The target was the uncharacterized lipoprotein YedD from Salmonella typhimurium.

Target sequence: CAEVENYNDVVKTPAPAGLEGYWQSKGPQRKLVSPEAIASLVVTKEGDTLDCRQWQRVIALPGKLTMLSDDLTNVTVKRELYEIERDGNTLEYDGMTLQRVARPTPECAAALEKTPLPTPLPTPLP

Starting antibody Fv, numbered sequentially along each chain: VH: QVQLQESGPGLVKPSQTLSLTCSFSGFSLSTGNYLVGWIRQPSGKGLEWLAHISYDDVTYYNPSLKSRLTISKDTSKNQVSLKITSVTAADTAVYFCARAKVYSLAFDSWGQGTLVTVSS VL: DIQMTQSTSSLSASVGDRVTITCRASQSVGKYLNWYQQKPGKAVKLLIYWTSKLQSGVPSRFSGSGSGTDYTLTISSLQQEDFATYFCQQDDSLPWTFGQGTKLEIK

A model of the two together, with the target as the first chain:
Amino acid sequence: CAEVENYNDVVKTPAPAGLEGYWQSKGPQRKLVSPEAIASLVVTKEGDTLDCRQWQRVIALPGKLTMLSDDLTNVTVKRELYEIERDGNTLEYDGMTLQRVARPTPECAAALEKTPLPTPLPTPLP
Amino acid sequence: QVQLQESGPGLVKPSQTLSLTCSFSGFSLSTGNYLVGWIRQPSGKGLEWLAHISYDDVTYYNPSLKSRLTISKDTSKNQVSLKITSVTAADTAVYFCARAKVYSLAFDSWGQGTLVTVSS
Amino acid sequence: DIQMTQSTSSLSASVGDRVTITCRASQSVGKYLNWYQQKPGKAVKLLIYWTSKLQSGVPSRFSGSGSGTDYTLTISSLQQEDFATYFCQQDDSLPWTFGQGTKLEIK
Repeated sequence: CAEVENYNDVVKTPAPAGLEGYWQSKGPQRKLVSPEAIASLVVTKEGDTLDCRQWQRVIALPGKLTMLSDDLTNVTVKRELYEIERDGNTLEYDGMTLQRVARPTPECAAALEKTPLPTPLPTPLP
Repeated sequence: QVQLQESGPGLVKPSQTLSLTCSFSGFSLSTGNYLVGWIRQPSGKGLEWLAHISYDDVTYYNPSLKSRLTISKDTSKNQVSLKITSVTAADTAVYFCARAKVYSLAFDSWGQGTLVTVSS
Repeated sequence: DIQMTQSTSSLSASVGDRVTITCRASQSVGKYLNWYQQKPGKAVKLLIYWTSKLQSGVPSRFSGSGSGTDYTLTISSLQQEDFATYFCQQDDSLPWTFGQGTKLEIK
């Protein structure tokens, strides 16, 4: 996948209207190792993110939103680039379809507890 | 180091408005990922969640008390207030405030509670 | 509303005993089940959240589990300071609701 040269040089952009929140895969995704695996994306108002993928283990990568050649993109701390396309309550992200959800999974919430994002999290909906 | 303390009138007459204040320290409702809620316990009975307010002013109320509840915060004073209108004897209880983190929602720090009696 | 039922209101046990307290939800609340300890004159204390995750500072003799709509709190070796009332609570959907409590008393 595409990468940036230097994560610290990436200019963070605030989340566009409607992107702030919690996003989660529903059902099988070709990019995931198992039909039971879950991919999540957390997006704060200021454009900080968590790319959190879980199955038997949890791999949680903080990141930030940026604009690359007019494409809204999440850049992870591992310098990976993932374009984001939103259509209402659905995101296309890394070849996966994510749905807006009210709160993170307990596993991803535990990752946020251990390593908080720089900006406040969206308040979960009940 | 996280502390919450409830204060209230002790005794309130029926039909009046009950006003409660939660004063807290060791965290902030302006910059942190927190919410503060109110829970009550009538004598010899279980706990009942009433309302909560988060750092970003999102509020939720228990529908069983309908529109009698108002929760608000004053972040400069580290205070959260609850008002209950048109009180009856059924509102007699110990009232607790408690904090939760927005990502886990469990009430991880509680005050000691304040008794409010509704009586003529 | 999701009703939380603790079928045992009072339980007697001795120091050193293994104690299990149960809680049943009227519908599944998934992992969103918390346990609290209440002693007279003291602030309520969170023990367990997300069904089985131990709150910081809580002794490891406390554990939680759940299957279907049935949830349990277990104390592996009861200590003198564990005599208290224990409440389960769900935070899956509003209104958040509590069980009526189980009082753990000295035998």

All structures and outcomes here were computed from models of the interface, not measured.

## Trial 1: Two tyrosines

Heavy Y60D/light Y32I replaced two aromatic rings: heavy Y60 lay against target P126, and light Y32 against target R103 and P106. The pair was predicted to weaken binding greatly. No reliable pose emerged, perhaps because ring packing against proline was lost, though either mutation could have been responsible.

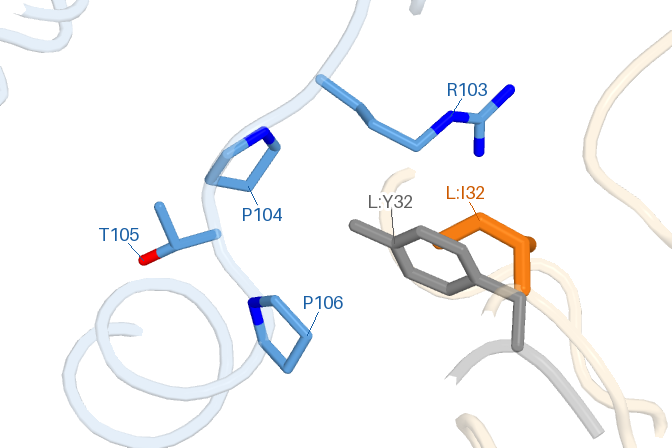
Light Y32I near target R103 to P106, with the old side chain gray, the new one orange and the target blue. Throughout, dashed lines are the polar contacts of just the one model drawn; the text goes by what most predictions agree on, which may be fewer bonds.

## Trial 2: Serine and asparagine

In heavy S30N/N33S, only N33 had steady contacts, touching target P120 and L121 and hydrogen-bonding to the latter's backbone. The predicted effect was neutral, so the starting design stayed. Heavy S33 lost target P120 but kept the hydrogen bond, suggesting that a small polar residue sufficed.

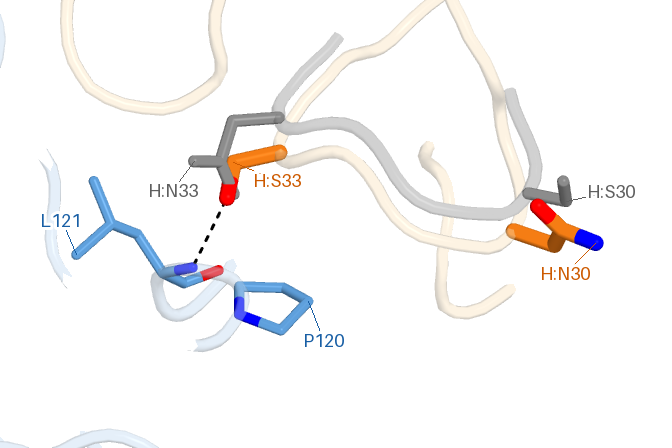
Heavy S30N/N33S with target P120 and L121.

## Trial 3: Exchanging polarity

Heavy N33I/light L94N changed that same asparagine, along with a leucine resting on target P126. The calculation strongly disfavored the pair and could not place the antibody confidently. Isoleucine's side chain cannot hydrogen-bond, a plausible cause, although its effect was not isolated.

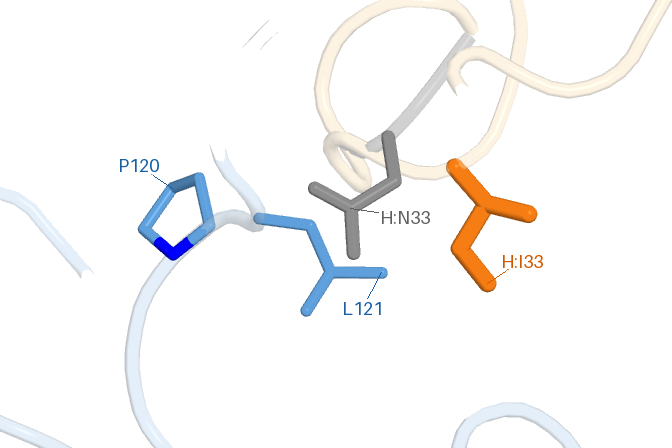
Heavy N33I beside target P120 and L121.

## Trial 4: Isoleucines in CDR-L1

Light V29I/Y32I altered a valine without steady target contact and the tyrosine against target R103 and P106. Affinity was expected to fall sharply, and the pose was uncertain. Sharing light Y32I with trial 1 made the missing ring the likelier cause.

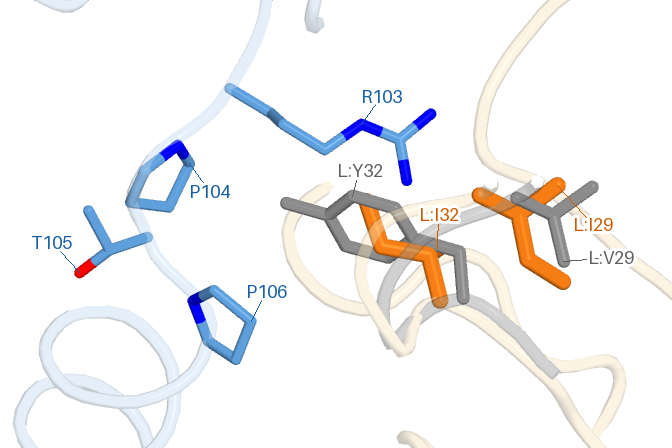
Light V29I/Y32I with target R103 to P106.

## Trial 5: Glutamine in CDR-L3

Light L94Q replaced the leucine on target P126. It was predicted to strengthen binding and became the best design so far. Glutamine touched the same proline, so the contacts did not explain the gain.

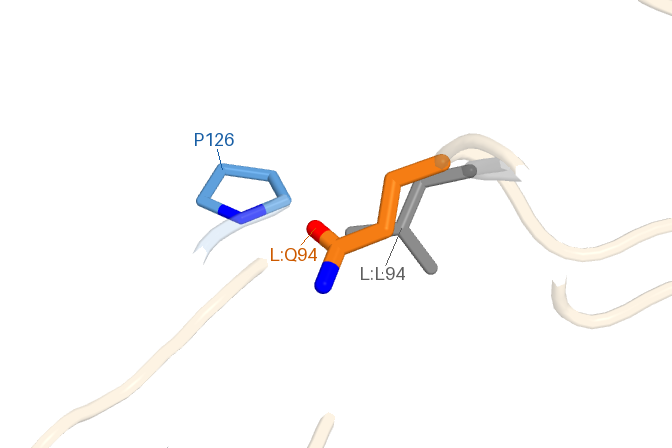
Light L94Q beside target P126.

## Trial 6: Proline in CDR-H3

Heavy L105P changed a leucine nestled against target R103 and P124. It was predicted to destabilize the complex severely, leaving no dependable pose. Proline is shorter and constrains the backbone, so it may have both removed packing and distorted the loop.

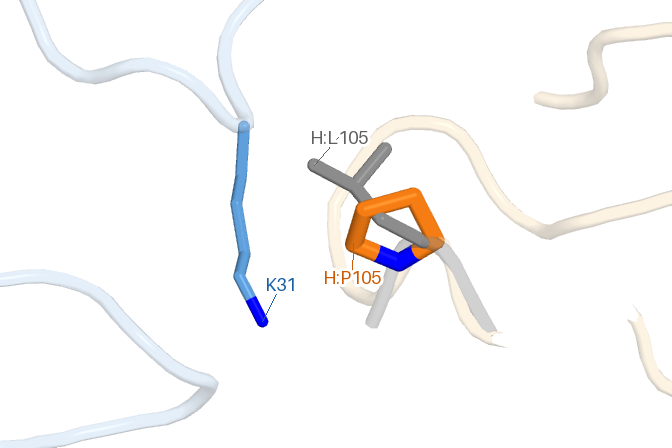
Heavy L105P near target K31, with the earlier binder overlaid on the new pose.

## Trial 7: A ring in CDR-H1

Heavy T31F enlarged a residue that only grazed target P120. Predicted binding was essentially unchanged, and the mutation was dropped. The ring found no steady partner, probably explaining its lack of effect.

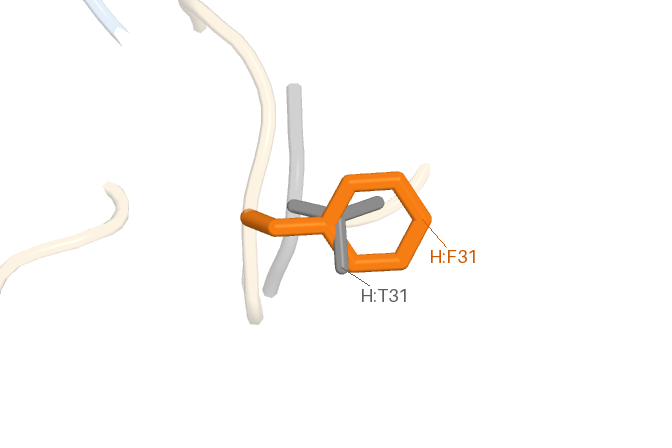
Heavy T31F, with no target residue near enough to draw.

## Trial 8: Around a glutamate

Heavy Y103R/light Y49H replaced a CDR-H3 tyrosine lying against target E113 and L121 and a framework tyrosine that brushed the same glutamate. The predicted effect was strongly negative, with no trustworthy pose. Heavy Y103 had more packing to lose, but neither mutation was tested alone.

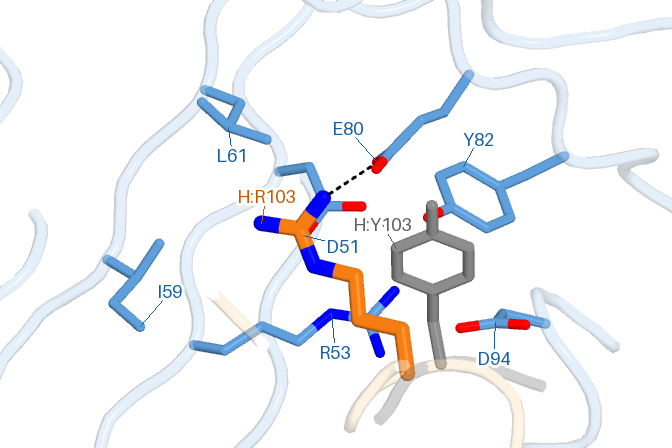
Heavy Y103R amid target residues including D51, R53 and Y82, with the earlier binder overlaid on the new pose.

## Trial 9: Two sites in CDR-H2

Heavy D56Q/Y60D changed an aspartate hydrogen-bonded to target T123 and the tyrosine on target P126. The pair was expected to enhance affinity and joined light L94Q in the best design so far.

Heavy Q56 kept the original bond and added others to target E20 and the T123 backbone, while heavy D60 scarcely reached target P126. Glutamine is longer than aspartate and can donate hydrogen bonds, which may have helped, though the two mutations' contributions were not separated.

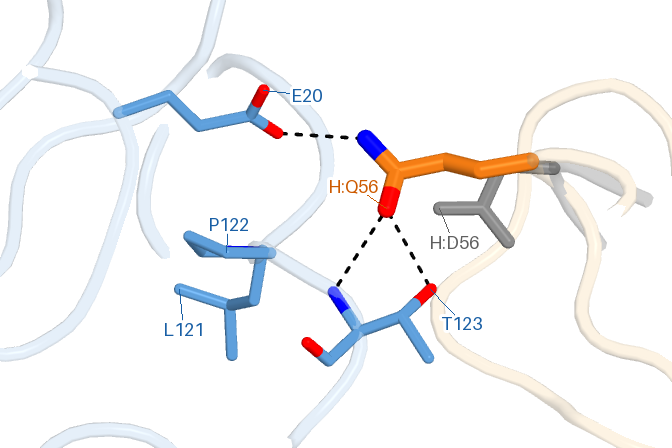
Heavy D56Q with target E20 and L121 to T123.

## Trial 10: Threonine and arginine

Heavy V102T/S104R altered a valine against target P124 and a serine whose backbone hydrogen-bonded to target R103. The calculation heavily disfavored the pair. Both contacts survived, but heavy Q56 lost its bond to target E20, and heavy S54 and Y103 lost packing on target T123 and A109, respectively. The interface may have shifted.

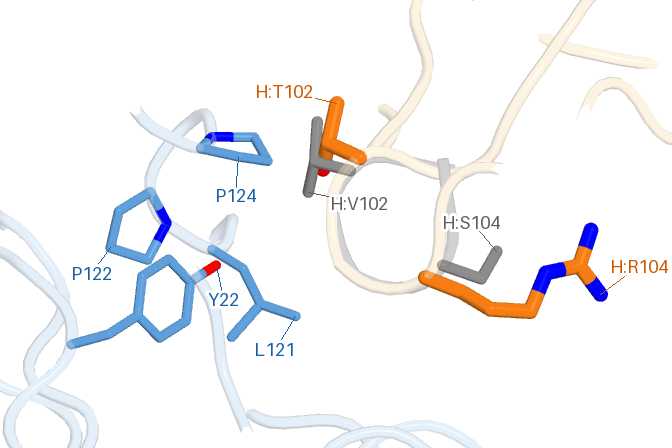
Heavy V102T/S104R with target Y22, L121, P122 and P124.

## Trial 11: Arginine alone

Heavy S104R changed just the serine bonded to target R103. Predicted affinity held about level, and the mutation was not kept. The backbone bond persisted, while heavy Y103 traded packing on target A109 for a hydrogen bond to target E113. This implicated heavy V102T in trial 10, perhaps because a hydroxyl suited the nonpolar contact poorly.

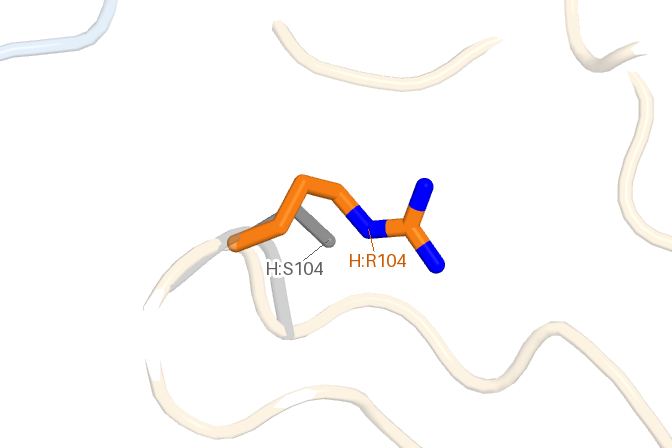
Heavy S104R, with no target residue within drawing range.

## Trial 12: Arginine and serine

Heavy S104R/light K31S combined that arginine with removal of a lysine that touched target P106 and formed a salt bridge with target E107. The pair was predicted to stabilize the complex, and both mutations entered the best design so far.

Heavy R104 kept the backbone bond, light S31 only skimmed target P106, and light W50 lost target A110. Since arginine alone had been neutral, light K31S probably made the difference, although the contacts did not show why.

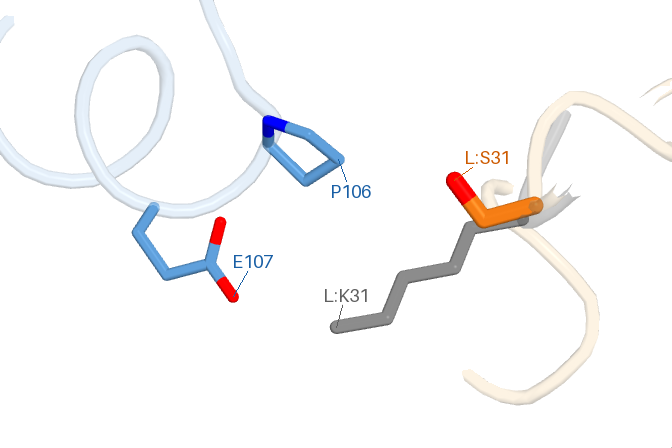
Light K31S beside target P106 and E107.

## Trial 13: Glutamate and tryptophan

Heavy Y103E/light Q94W replaced the tyrosine spanning target A109, E113 and L121, and the glutamine on target P126. Binding was predicted to weaken substantially. Light W94 still met the proline, but heavy E103 sat close to target E113, which lost its salt bridge to heavy K101. Repulsion between the glutamates was a likely contributor, though tryptophan could not be cleared.

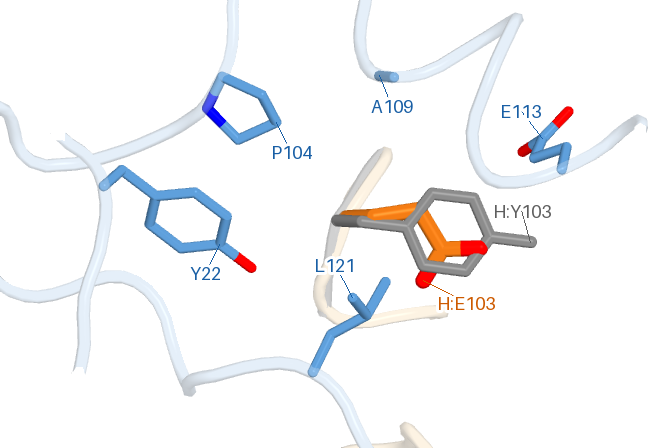
Heavy Y103E among target residues including A109, E113 and L121.

## Trial 14: Two asparagines

Heavy K101N/Y103N changed the lysine paired with target E113 and the tyrosine against target A109, E113 and L121. The calculation was roughly indifferent, so neither mutation was kept.

Heavy N101 made no steady contact, but heavy N103 touched target A109 and L121 and hydrogen-bonded to the alanine's backbone. Heavy R104 gave up its bond to target R103 and formed a salt bridge with target E113, possibly compensating for the lysine.

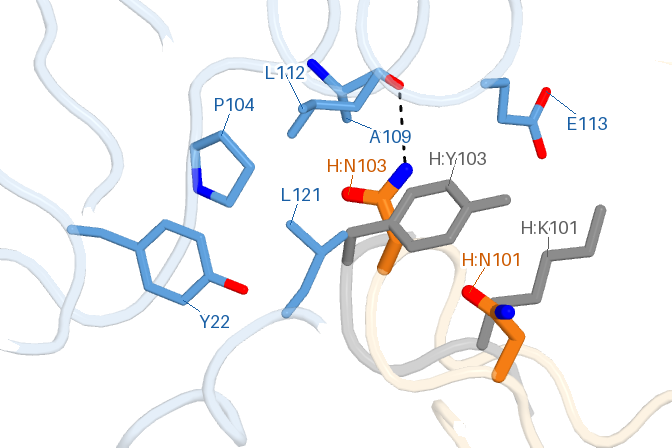
Heavy K101N/Y103N with target residues including A109, E113 and L121.

## Trial 15: Aspartate and lysine

Heavy Q56D/light S31K restored two starting residues, replacing the glutamine bonded to target E20 and T123 and the serine near target P106. This was expected to reduce affinity. The salt bridge to target E107 returned, but the glutamine's extra bonds vanished, and heavy V102 and L105 both lost target P124. Those losses apparently outweighed any benefit from the charge pair.

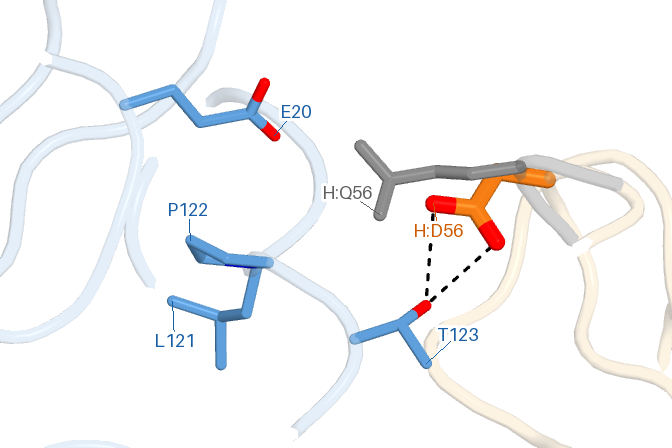
Heavy Q56D with target E20 and L121 to T123.

## What YedD wants from a binder

The best design overall carried heavy D56Q/Y60D/S104R and light K31S/L94Q. It had a confidently modelled interface and was predicted to bind far more strongly than the start.

Final sequence: VH: QVQLQESGPGLVKPSQTLSLTCSFSGFSLSTGNYLVGWIRQPSGKGLEWLAHISYQDVTDYNPSLKSRLTISKDTSKNQVSLKITSVTAADTAVYFCARAKVYRLAFDSWGQGTLVTVSS VL: DIQMTQSTSSLSASVGDRVTITCRASQSVGSYLNWYQQKPGKAVKLLIYWTSKLQSGVPSRFSGSGSGTDYTLTISSLQQEDFATYFCQQDDSQPWTFGQGTKLEIK

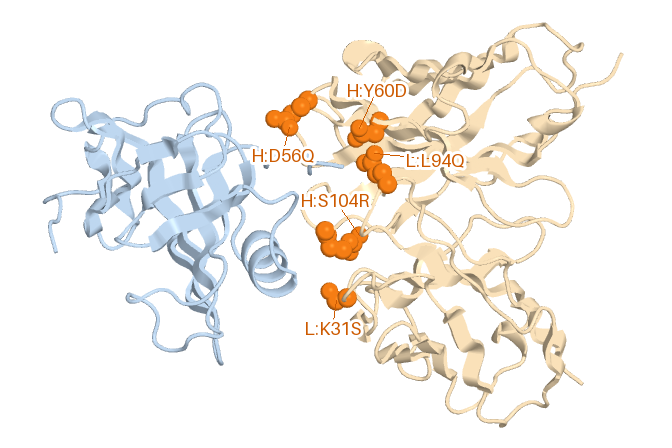
The final complex, with YedD pale blue, the antibody pale orange and the mutated side chains as orange spheres.

The predictions favored aromatic and aliphatic packing on this proline-rich surface: light Y32 and W50 on target P106, and heavy V102 and L105 on target P124. They also favored hydrogen bonds to the target backbone, from asparagine or serine at heavy 33 to target L121, and probably from glutamine at heavy 56 to target T123. Glutamine was preferred over leucine at light 94.

Among the charges, light D91 paired with target R103 and heavy K101 with target E113, whereas the salt bridge to target E107 appeared dispensable. Heavy 103 accommodated tyrosine or, alongside heavy K101N, asparagine.

The calculations argued against proline at heavy 105. On the less direct evidence of paired mutations, they also disfavored isoleucine at light 32 or heavy 33, threonine at heavy 102, and arginine or glutamate at heavy 103.